# Side-chain edits at the interface of an antibody Fv with nitrite reductase

Target, nitrite reductase [NAD(P)H] from Planctomycetota, possibly a single domain: MKDDDELCICFHVSRRKVVQYIRVEKPSRVSQLSQCFGAGTGCGWCRPYLKQLMQQERPESLELPNAEAYASRRIEYRQQHP

Starting antibody Fv: VH: QVQLQESGPGLVKPSETLSLTCTVSGFSISLAAWHWVRQAPGKGLEWLGVISDKGTTFYNTPFTSRLTISVDTSKNQFSLKLSSVTAADTAVYYCARQNGSALDHWGQGTLVTVSS VL: EIVLTQSPDFQSVTPKEKVTITCRASQSVEDDLHWYQQKPDQSPKLLIKHADELESGIPSRFSGSGSGTDFTLTINSLEAEDAATYYCQQFIRIPQTFGQGTKLEIK

Co-folded model of the target and the binder:
Amino acid sequence: MKDDDELCICFHVSRRKVVQYIRVEKPSRVSQLSQCFGAGTGCGWCRPYLKQLMQQERPESLELPNAEAYASRRIEYRQQHP
Amino acid sequence: QVQLQESGPGLVKPSETLSLTCTVSGFSISLAAWHWVRQAPGKGLEWLGVISDKGTTFYNTPFTSRLTISVDTSKNQFSLKLSSVTAADTAVYYCARQNGSALDHWGQGTLVTVSS
Amino acid sequence: EIVLTQSPDFQSVTPKEKVTITCRASQSVEDDLHWYQQKPDQSPKLLIKHADELESGIPSRFSGSGSGTDFTLTINSLEAEDAATYYCQQFIRIPQTFGQGTKLEIK
Repeated sequence: MKDDDELCICFHVSRRKVVQYIRVEKPSRVSQLSQCFGAGTGCGWCRPYLKQLMQQERPESLELPNAEAYASRRIEYRQQHP
Repeated sequence: QVQLQESGPGLVKPSETLSLTCTVSGFSISLAAWHWVRQAPGKGLEWLGVISDKGTTFYNTPFTSRLTISVDTSKNQFSLKLSSVTAADTAVYYCARQNGSALDHWGQGTLVTVSS
Repeated sequence: EIVLTQSPDFQSVTPKEKVTITCRASQSVEDDLHWYQQKPDQSPKLLIKHADELESGIPSRFSGSGSGTDFTLTINSLEAEDAATYYCQQFIRIPQTFGQGTKLEIK
């Protein structure tokens, strides 16, 4: 996943914006990432990845699936969580 | 401070379209997500839908075919249209601002009655 | 859809007593559970966000606790102005849902 790829597809929130929010605001809870333009308050798909980013000392270094794979797996997720 | 105010007709005939506008002051509508919530008389709160800061909409399942939420950034307003109304759509309608994952500012609410 | 079930539906309470209201979620909502107060003929007002974070301007007699599926709103020393209906709301997943409400009345 590149920096400008959408991490929260529901609210169109990029990885860059989430990583920047974590570095500047230093939230203590994953749920507080919702202050970054509603990230994590949509379909639920991105919440495990938001948790992983919060656990990293260097969130910009976390390896995430590329945009195509990420979007495809989200479609499967949504089919299982209607 | 941030203020929200609902406006629109208080009486709508069955089968017609209920149309409401929420006017936002003290805050730019393009910086948040905005919700519609309703409450039938003597009943609890029912979430209708949301429009994101980028114009993406999500609607509660029973309303997906009848509900439209839209935004007019030039007027700092967002609106609700609910088509094919029945008496079951009689309620107080609230607009609200999403701040993080909570609804921190609400309008006063406006009663819409669906009656012949 | 995540169903929130509040208890009790209704409670008649005496001023200065401690009041406890519960909210149970049909599946985990982690800490994305919020509490609102609605007085008669008024719009809802946010009291507590993220299960336990008191909203600015809300009296310290209000508190919240819980995570996952079981949550509690507590009013430590009830005042007459606290007569209202209280709602929990989950925000972890669309569609957002509310509990059915708990109405408190003063004896």

Antibody residues are marked HC (heavy chain) or LC (light chain) and numbered sequentially along each chain. Unmarked residues belong to the target.

The site combines loops and helices. One loop presents Cys10, Phe11 and His12 to CDR-H2, while a glycine-rich loop presents Thr41, Gly42 and Cys43 mainly to CDR-L3. CDR-H3 hydrogen-bonds to Ser34, Gln35 and Thr41, and the basic Arg29, Arg47 and Lys51 meet acidic residues of CDR-L1 and CDR-L2.

All structures and effects on binding are computed predictions, presumably reasonable but not measured. Each variant is compared with its parent, the best design up to that point.

## 1. HC Thr56→Val

With HC Thr56→Val in CDR-H2, the modelled interaction gets weaker. The parent's threonine hydrogen-bonds to target His12. Valine has nearly the same shape but no hydroxyl, so loss of that bond is a likely cause, although the variant cannot be placed reliably on the target.

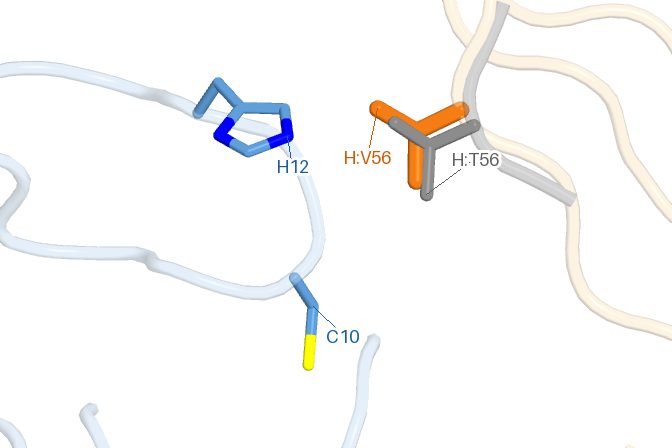
HC Thr56→Val near Cys10 and His12, with the old side chain in gray, the new one in orange and target residues in blue. These views use one predicted model apiece and draw its polar contacts as dashes; the text follows the consensus of the predictions, so the two can differ.

## 2. LC Ile94→Tyr

The CDR-L3 edit LC Ile94→Tyr gives a poorer predicted binder. Isoleucine rests against target Gly42, and the two backbones share a hydrogen bond. Tyrosine's contacts are uncertain. Its length or its polar hydroxyl may be hard to accommodate so close to the loop.

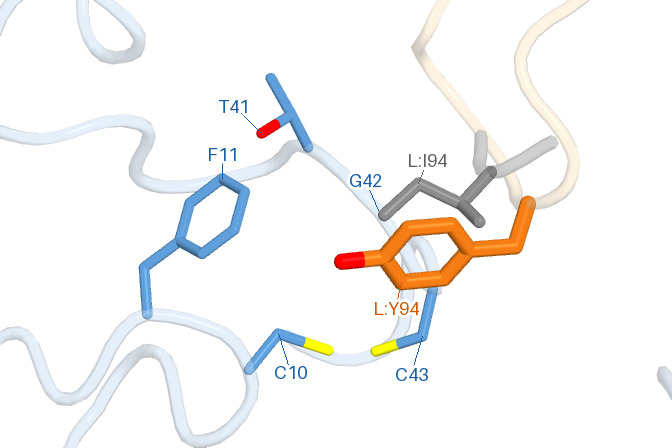
LC Ile94→Tyr beside target Phe11, Thr41, Gly42 and Cys43.

## 3. HC Ser52→Asn

HC Ser52→Asn, in CDR-H2, is far inferior by the score. The small serine lies against target Phe11. A larger, polar amide could crowd that ring, but the variant yields no dependable structure in which to check this.

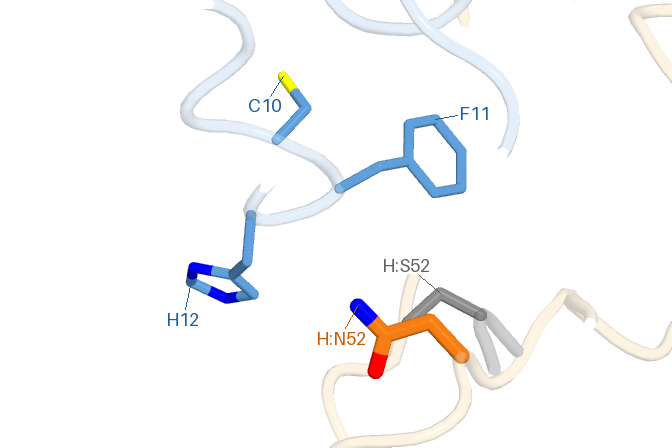
HC Ser52→Asn with target Cys10, Phe11 and His12.

## 4. LC Arg93→Val

After LC Arg93→Val in CDR-L3, the modelled interface deteriorates sharply. Arginine contacts target Cys43 in the parent and forms no salt bridge with the target. The variant's placement is unresolved, and that modest contact does not readily explain so large a loss.

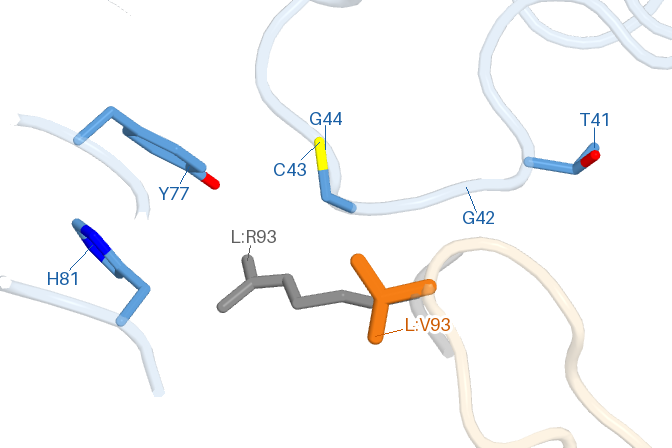
LC Arg93→Val near target Gly42, Cys43, Gly44 and Tyr77.

## 5. HC Ala33→Phe, Asp53→Gly and Phe58→His

Combining HC Ala33→Phe in CDR-H1 with HC Asp53→Gly and HC Phe58→His in CDR-H2 produces a much poorer predicted binder. In the parent, the alanine only grazes target Phe11, the aspartate grazes Phe37, and the phenylalanine covers Cys10 and Phe11. Histidine would make that cover more polar, while the other edits add bulk and backbone flexibility. No trustworthy binding geometry emerges, and the effects cannot be separated.

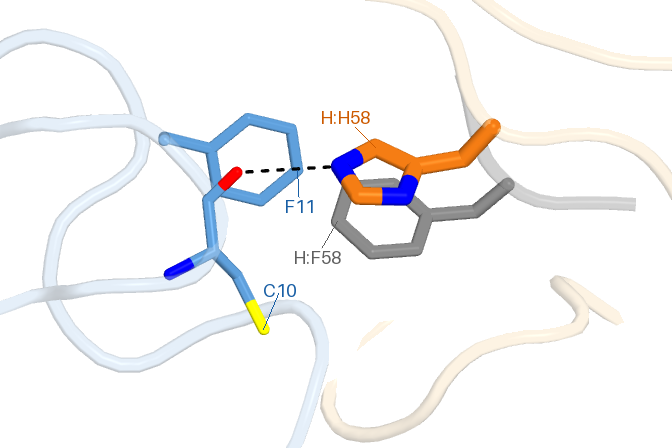
HC Phe58→His against target Cys10 and Phe11.

## 6. LC Asp31→Tyr, Asp52→Gln and Arg93→Trp

The modelled interaction gets much weaker with LC Asp31→Tyr, LC Asp52→Gln and LC Arg93→Trp, one edit in each light-chain CDR. Both aspartates form salt bridges with target Arg29, LC Asp31 also hydrogen-bonds to Ser31, and the arginine touches Cys43. The new contacts are unknown. Removing negative charge around Arg29 plausibly hurts, though the bulky tryptophan may also contribute.

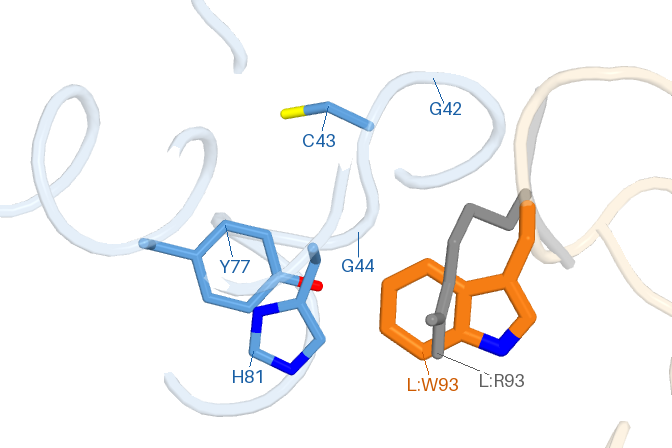
LC Arg93→Trp, with the variant laid onto the parent's pose, near target Cys43, Gly44, Tyr77 and His81.

## 7. LC Phe91→His

LC Phe91→His in CDR-L3 leaves the score essentially unchanged. Histidine sits against target Thr41 as phenylalanine does, suggesting that this contact tolerates a more polar ring. Elsewhere, LC Asp31 gains packing against Arg29, while LC His50 loses its backbone hydrogen bond to that residue. The starting design remains the parent.

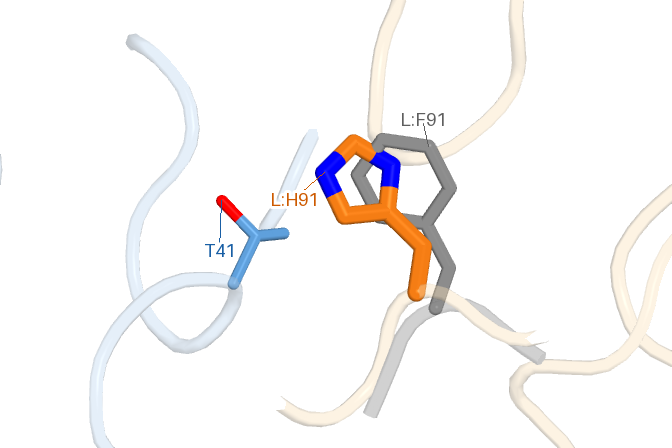
LC Phe91→His next to target Thr41.

## 8. LC Asp52→Gln

Made alone, the CDR-L2 edit LC Asp52→Gln is inferior by the score. Neutral glutamine can form hydrogen bonds but cannot reproduce the aspartate's salt bridge with target Arg29. This suggests that the charge matters, although the variant's own contacts cannot be assigned.

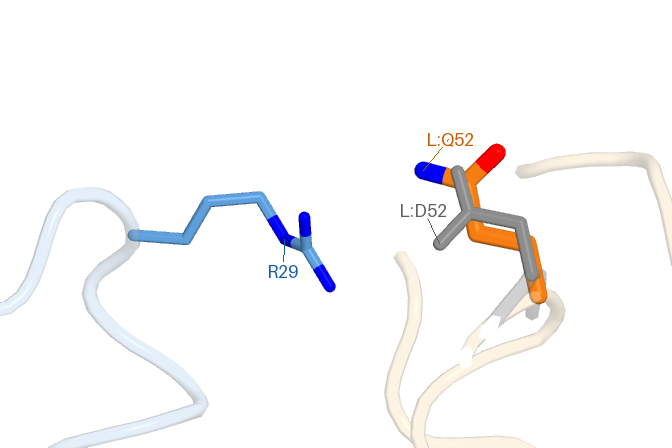
LC Asp52→Gln next to target Arg29.

## 9. LC Glu30→Asp, His50→Glu and Gln96→Leu

With LC Glu30→Asp, LC His50→Glu and LC Gln96→Leu, the modelled interface deteriorates greatly. The parent's CDR-L1 glutamate pairs with target Arg47 and Lys51, its CDR-L2 histidine contacts Arg29 and Ser31, and its CDR-L3 glutamine hydrogen-bonds to the Thr41 backbone. Aspartate has less reach, the new glutamate adds charge to an already acidic loop, and leucine's side chain cannot hydrogen-bond. Any of these could matter, and the predicted complex is too uncertain to distinguish them.

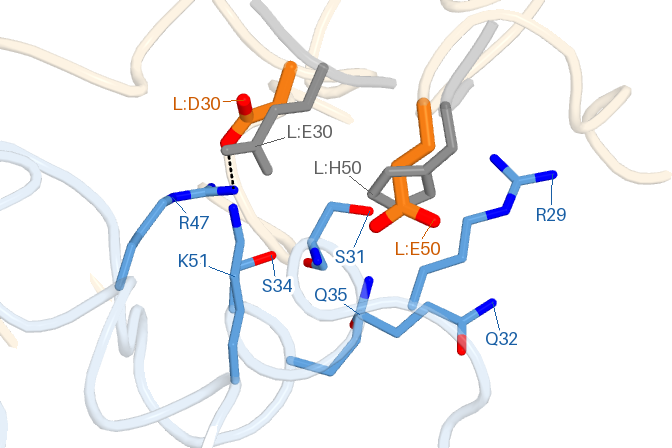
LC His50→Glu and LC Glu30→Asp with target Arg29, Ser31, Arg47 and Lys51.

## 10. LC His50→Gln

LC His50→Gln in CDR-L2 makes a better predicted binder. Like histidine, glutamine lies against target Ser31 and bonds to Arg29 through its own backbone. It also adds a hydrogen bond to the backbone of Ser31. The flexible, neutral amide may suit this polar spot well enough to outweigh a lost bond between HC Asn99 and target Gln35. The edit is carried forward.

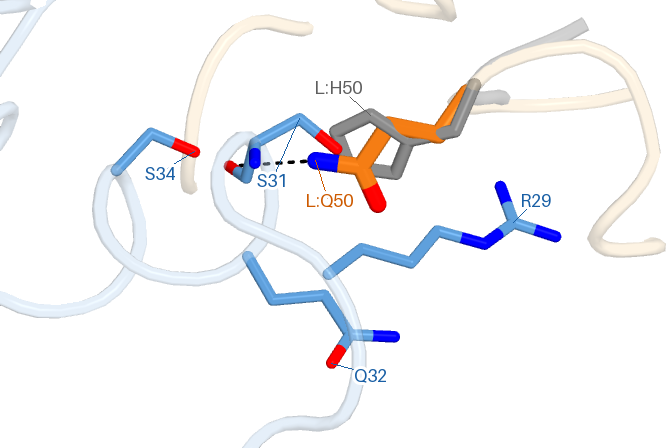
LC His50→Gln among target Arg29, Ser31, Gln32 and Ser34.

## 11. HC Ala33→Leu, LC Asp32→Leu and LC Ile94→Phe

When HC Ala33→Leu, LC Asp32→Leu and LC Ile94→Phe are made together, the modelled interaction gets much stronger. Where alanine scarcely reaches target Phe11, HC Leu33 packs against both Phe11 and Phe37. LC Phe94 keeps the packing and backbone bond at Gly42 and extends to Phe11. In CDR-L1, LC Leu32 trades a salt bridge with Arg47 for contact with Ser31.

Elsewhere, HC Phe58 adds packing against Phe11 and LC Gln50 gains a bond to Ser31, while LC Glu53 loses its bond to Gln32 and LC Arg93 its packing against Cys43. Fuller burial of the target's aromatic rings plausibly drives the gain, but no single edit can be credited. This variant becomes the parent.

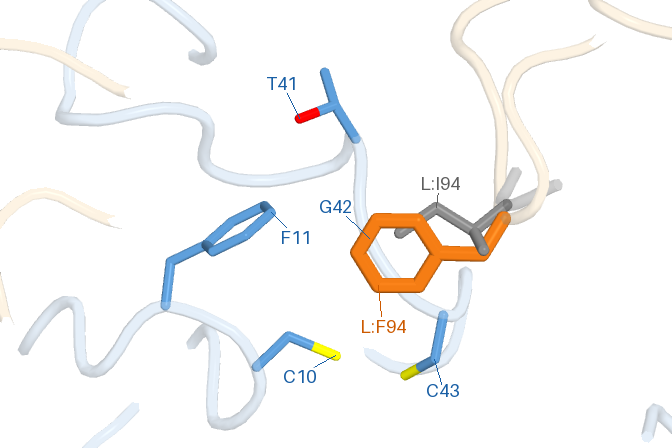
LC Ile94→Phe beside target Cys10, Phe11, Gly42 and Cys43.

## 12. LC Phe91→Met

The variant carrying LC Phe91→Met is superior by the score. Phenylalanine packs against target Thr41, whereas methionine only brushes Gly40 and Thr41, and LC Gln50 loses its bond to the Ser31 backbone. These contacts do not explain the gain, though a flexible side chain might let its neighbours settle more easily. The methionine is kept.

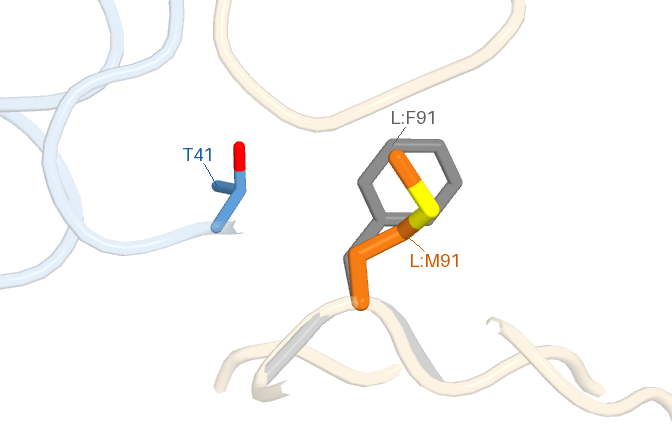
LC Phe91→Met next to target Thr41.

## 13. HC Gly100→Ala, LC Asp31→Asn and LC Ile92→Pro

HC Gly100→Ala, LC Asp31→Asn and LC Ile92→Pro together give a far poorer predicted binder. The CDR-H3 glycine skims target Ser34, Gln35 and Gly38, the aspartate engages Arg29 and Ser31, and the CDR-L3 isoleucine leans on Arg47. With no credible arrangement for the variant, the added methyl group, the lost charge and proline's backbone constraint all remain possible causes.

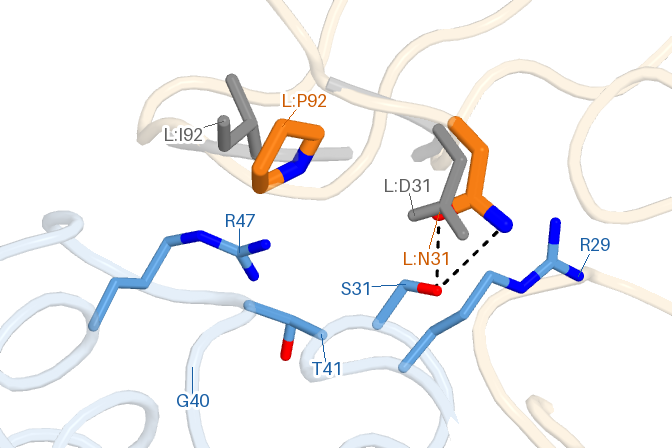
LC Ile92→Pro and LC Asp31→Asn with target Arg29, Ser31, Thr41 and Arg47.

## 14. HC Ser101→Gln

The CDR-H3 edit HC Ser101→Gln makes the modelled interface deteriorate markedly. Serine bonds to target Ser34 through its own backbone. Glutamine instead hydrogen-bonds to Ser34 and Gln35 through its side chain and lies against Gln35, so the contacts offer no obvious reason for the loss. A small residue may allow a close backbone approach that is worth more than these additions.

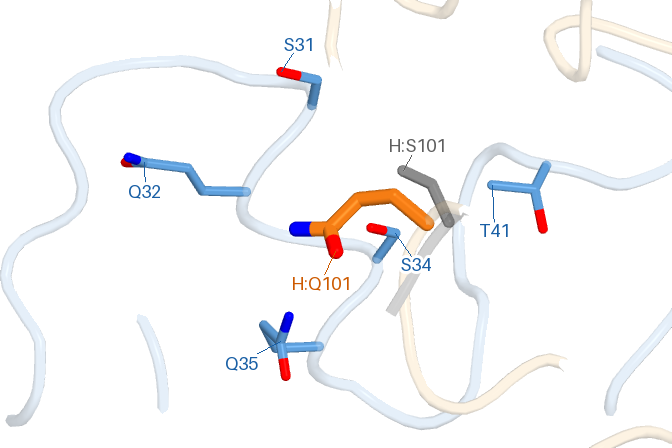
HC Ser101→Gln near target Ser31, Ser34, Gln35 and Thr41.

## 15. HC Gly100→Ser, LC Asp52→Tyr and LC Phe94→Gln

The combination of HC Gly100→Ser, LC Asp52→Tyr and LC Phe94→Gln is greatly inferior by the score. Serine retains only glycine's faint contact with target Gln35. Tyrosine replaces the Arg29 salt bridge with a hydrogen bond and packing. Glutamine keeps the Gly42 contacts and bonds to the Thr41 backbone, but gives up packing against Phe11 and Cys43.

Although new contacts appear elsewhere, HC Gln98 and LC Gln96 lose their bonds to Thr41, and HC Ser101 its bond to Ser34. The gains apparently fail to replace the lost charge pairing, nonpolar cover and hydrogen bonds, with each edit's share unknown.

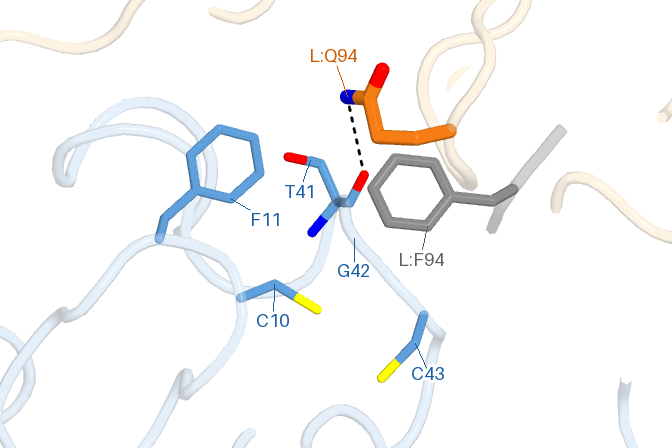
LC Phe94→Gln beside target Phe11, Thr41, Gly42 and Cys43.

## 16. HC Leu33→Phe

With HC Leu33→Phe in CDR-H1, the modelled interaction gets far weaker. The ring keeps leucine's contacts with target Phe11 and Phe37 and adds Gly38, while HC Lys54 and LC Gln50 gain bonds to the target backbone. However, HC Gln98 and LC Gln96 lose their bonds to Thr41, and LC Phe94 no longer packs against Cys43. The extra bulk may push the glycine-rich loop away from these partners.

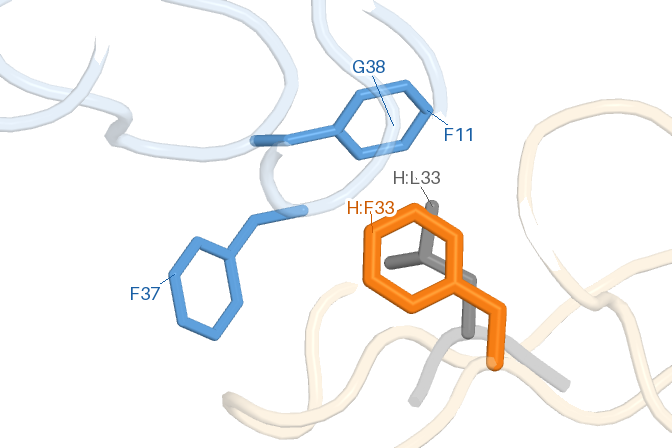
HC Leu33→Phe against target Phe11, Phe37 and Gly38.

## 17. LC Leu32→Gln, Gln50→Asn and Met91→Tyr

Introducing LC Leu32→Gln, LC Gln50→Asn and LC Met91→Tyr yields a much poorer predicted binder. Leucine's packing against target Ser31 dwindles to glancing contacts, and the shorter asparagine lacks the parent's bonds to Arg29 and Ser31. Tyrosine meets Thr41 more fully than methionine does, and LC Glu53 regains its bond to Gln32. Yet the bonds from HC Ser101 to Ser34, LC Phe94 to Gly42 and LC Gln96 to Thr41 disappear, suggesting a broad loosening that cannot be traced to one edit. The parent is retained.

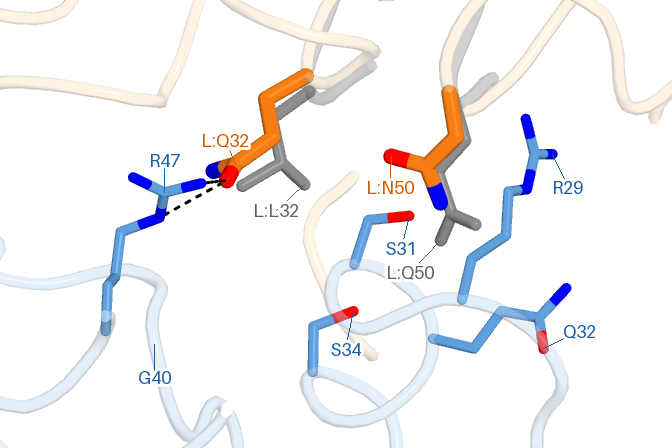
LC Gln50→Asn and LC Leu32→Gln with target Arg29, Ser31, Gly40 and Arg47.

## The resulting design and what the target favors

The best design is variant 12, a far better predicted binder than the start, with a confidently modelled interface. It carries HC Ala33→Leu, LC Asp32→Leu, LC His50→Gln, LC Phe91→Met and LC Ile94→Phe.

Final antibody Fv: VH: QVQLQESGPGLVKPSETLSLTCTVSGFSISLALWHWVRQAPGKGLEWLGVISDKGTTFYNTPFTSRLTISVDTSKNQFSLKLSSVTAADTAVYYCARQNGSALDHWGQGTLVTVSS VL: EIVLTQSPDFQSVTPKEKVTITCRASQSVEDLLHWYQQKPDQSPKLLIKQADELESGIPSRFSGSGSGTDFTLTINSLEAEDAATYYCQQMIRFPQTFGQGTKLEIK

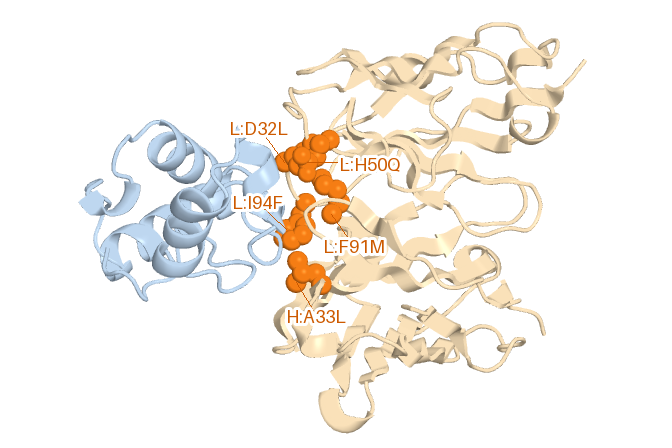
The whole final complex, with the target in pale blue, the binder in pale orange and side chains that differ from the start as orange spheres.

The predictions favor nonpolar cover for target Phe11 and Phe37. HC Leu33 contacts both, and HC Phe58 and LC Phe94 join it around Phe11. The support for HC Leu33 and LC Phe94 comes jointly with that for LC Leu32, which rests on Ser31.

They also favor acidic partners for the target's basic residues: LC Asp31, LC Asp52 and LC Glu53 around Arg29, and LC Glu30 at Arg47 and Lys51, although only LC Asp52 is tested alone. Neutral polar residues complete the interface, with LC Gln50 bonding to Arg29 and Ser31, HC Thr56 to His12, HC Ser101 to Ser34, and HC Gln98 and LC Gln96 to Thr41. At LC 91, flexible methionine is preferred to phenylalanine.

The predictions argue against enlarging HC Ser52 or HC Ser101, placing phenylalanine at HC 33, valine at LC 93 or tyrosine at LC 94, and removing the hydroxyl of HC Thr56 or the charge of LC Asp52. Added contacts appear to be a poor trade when they cost the existing hydrogen bonds to target Ser34 and Thr41.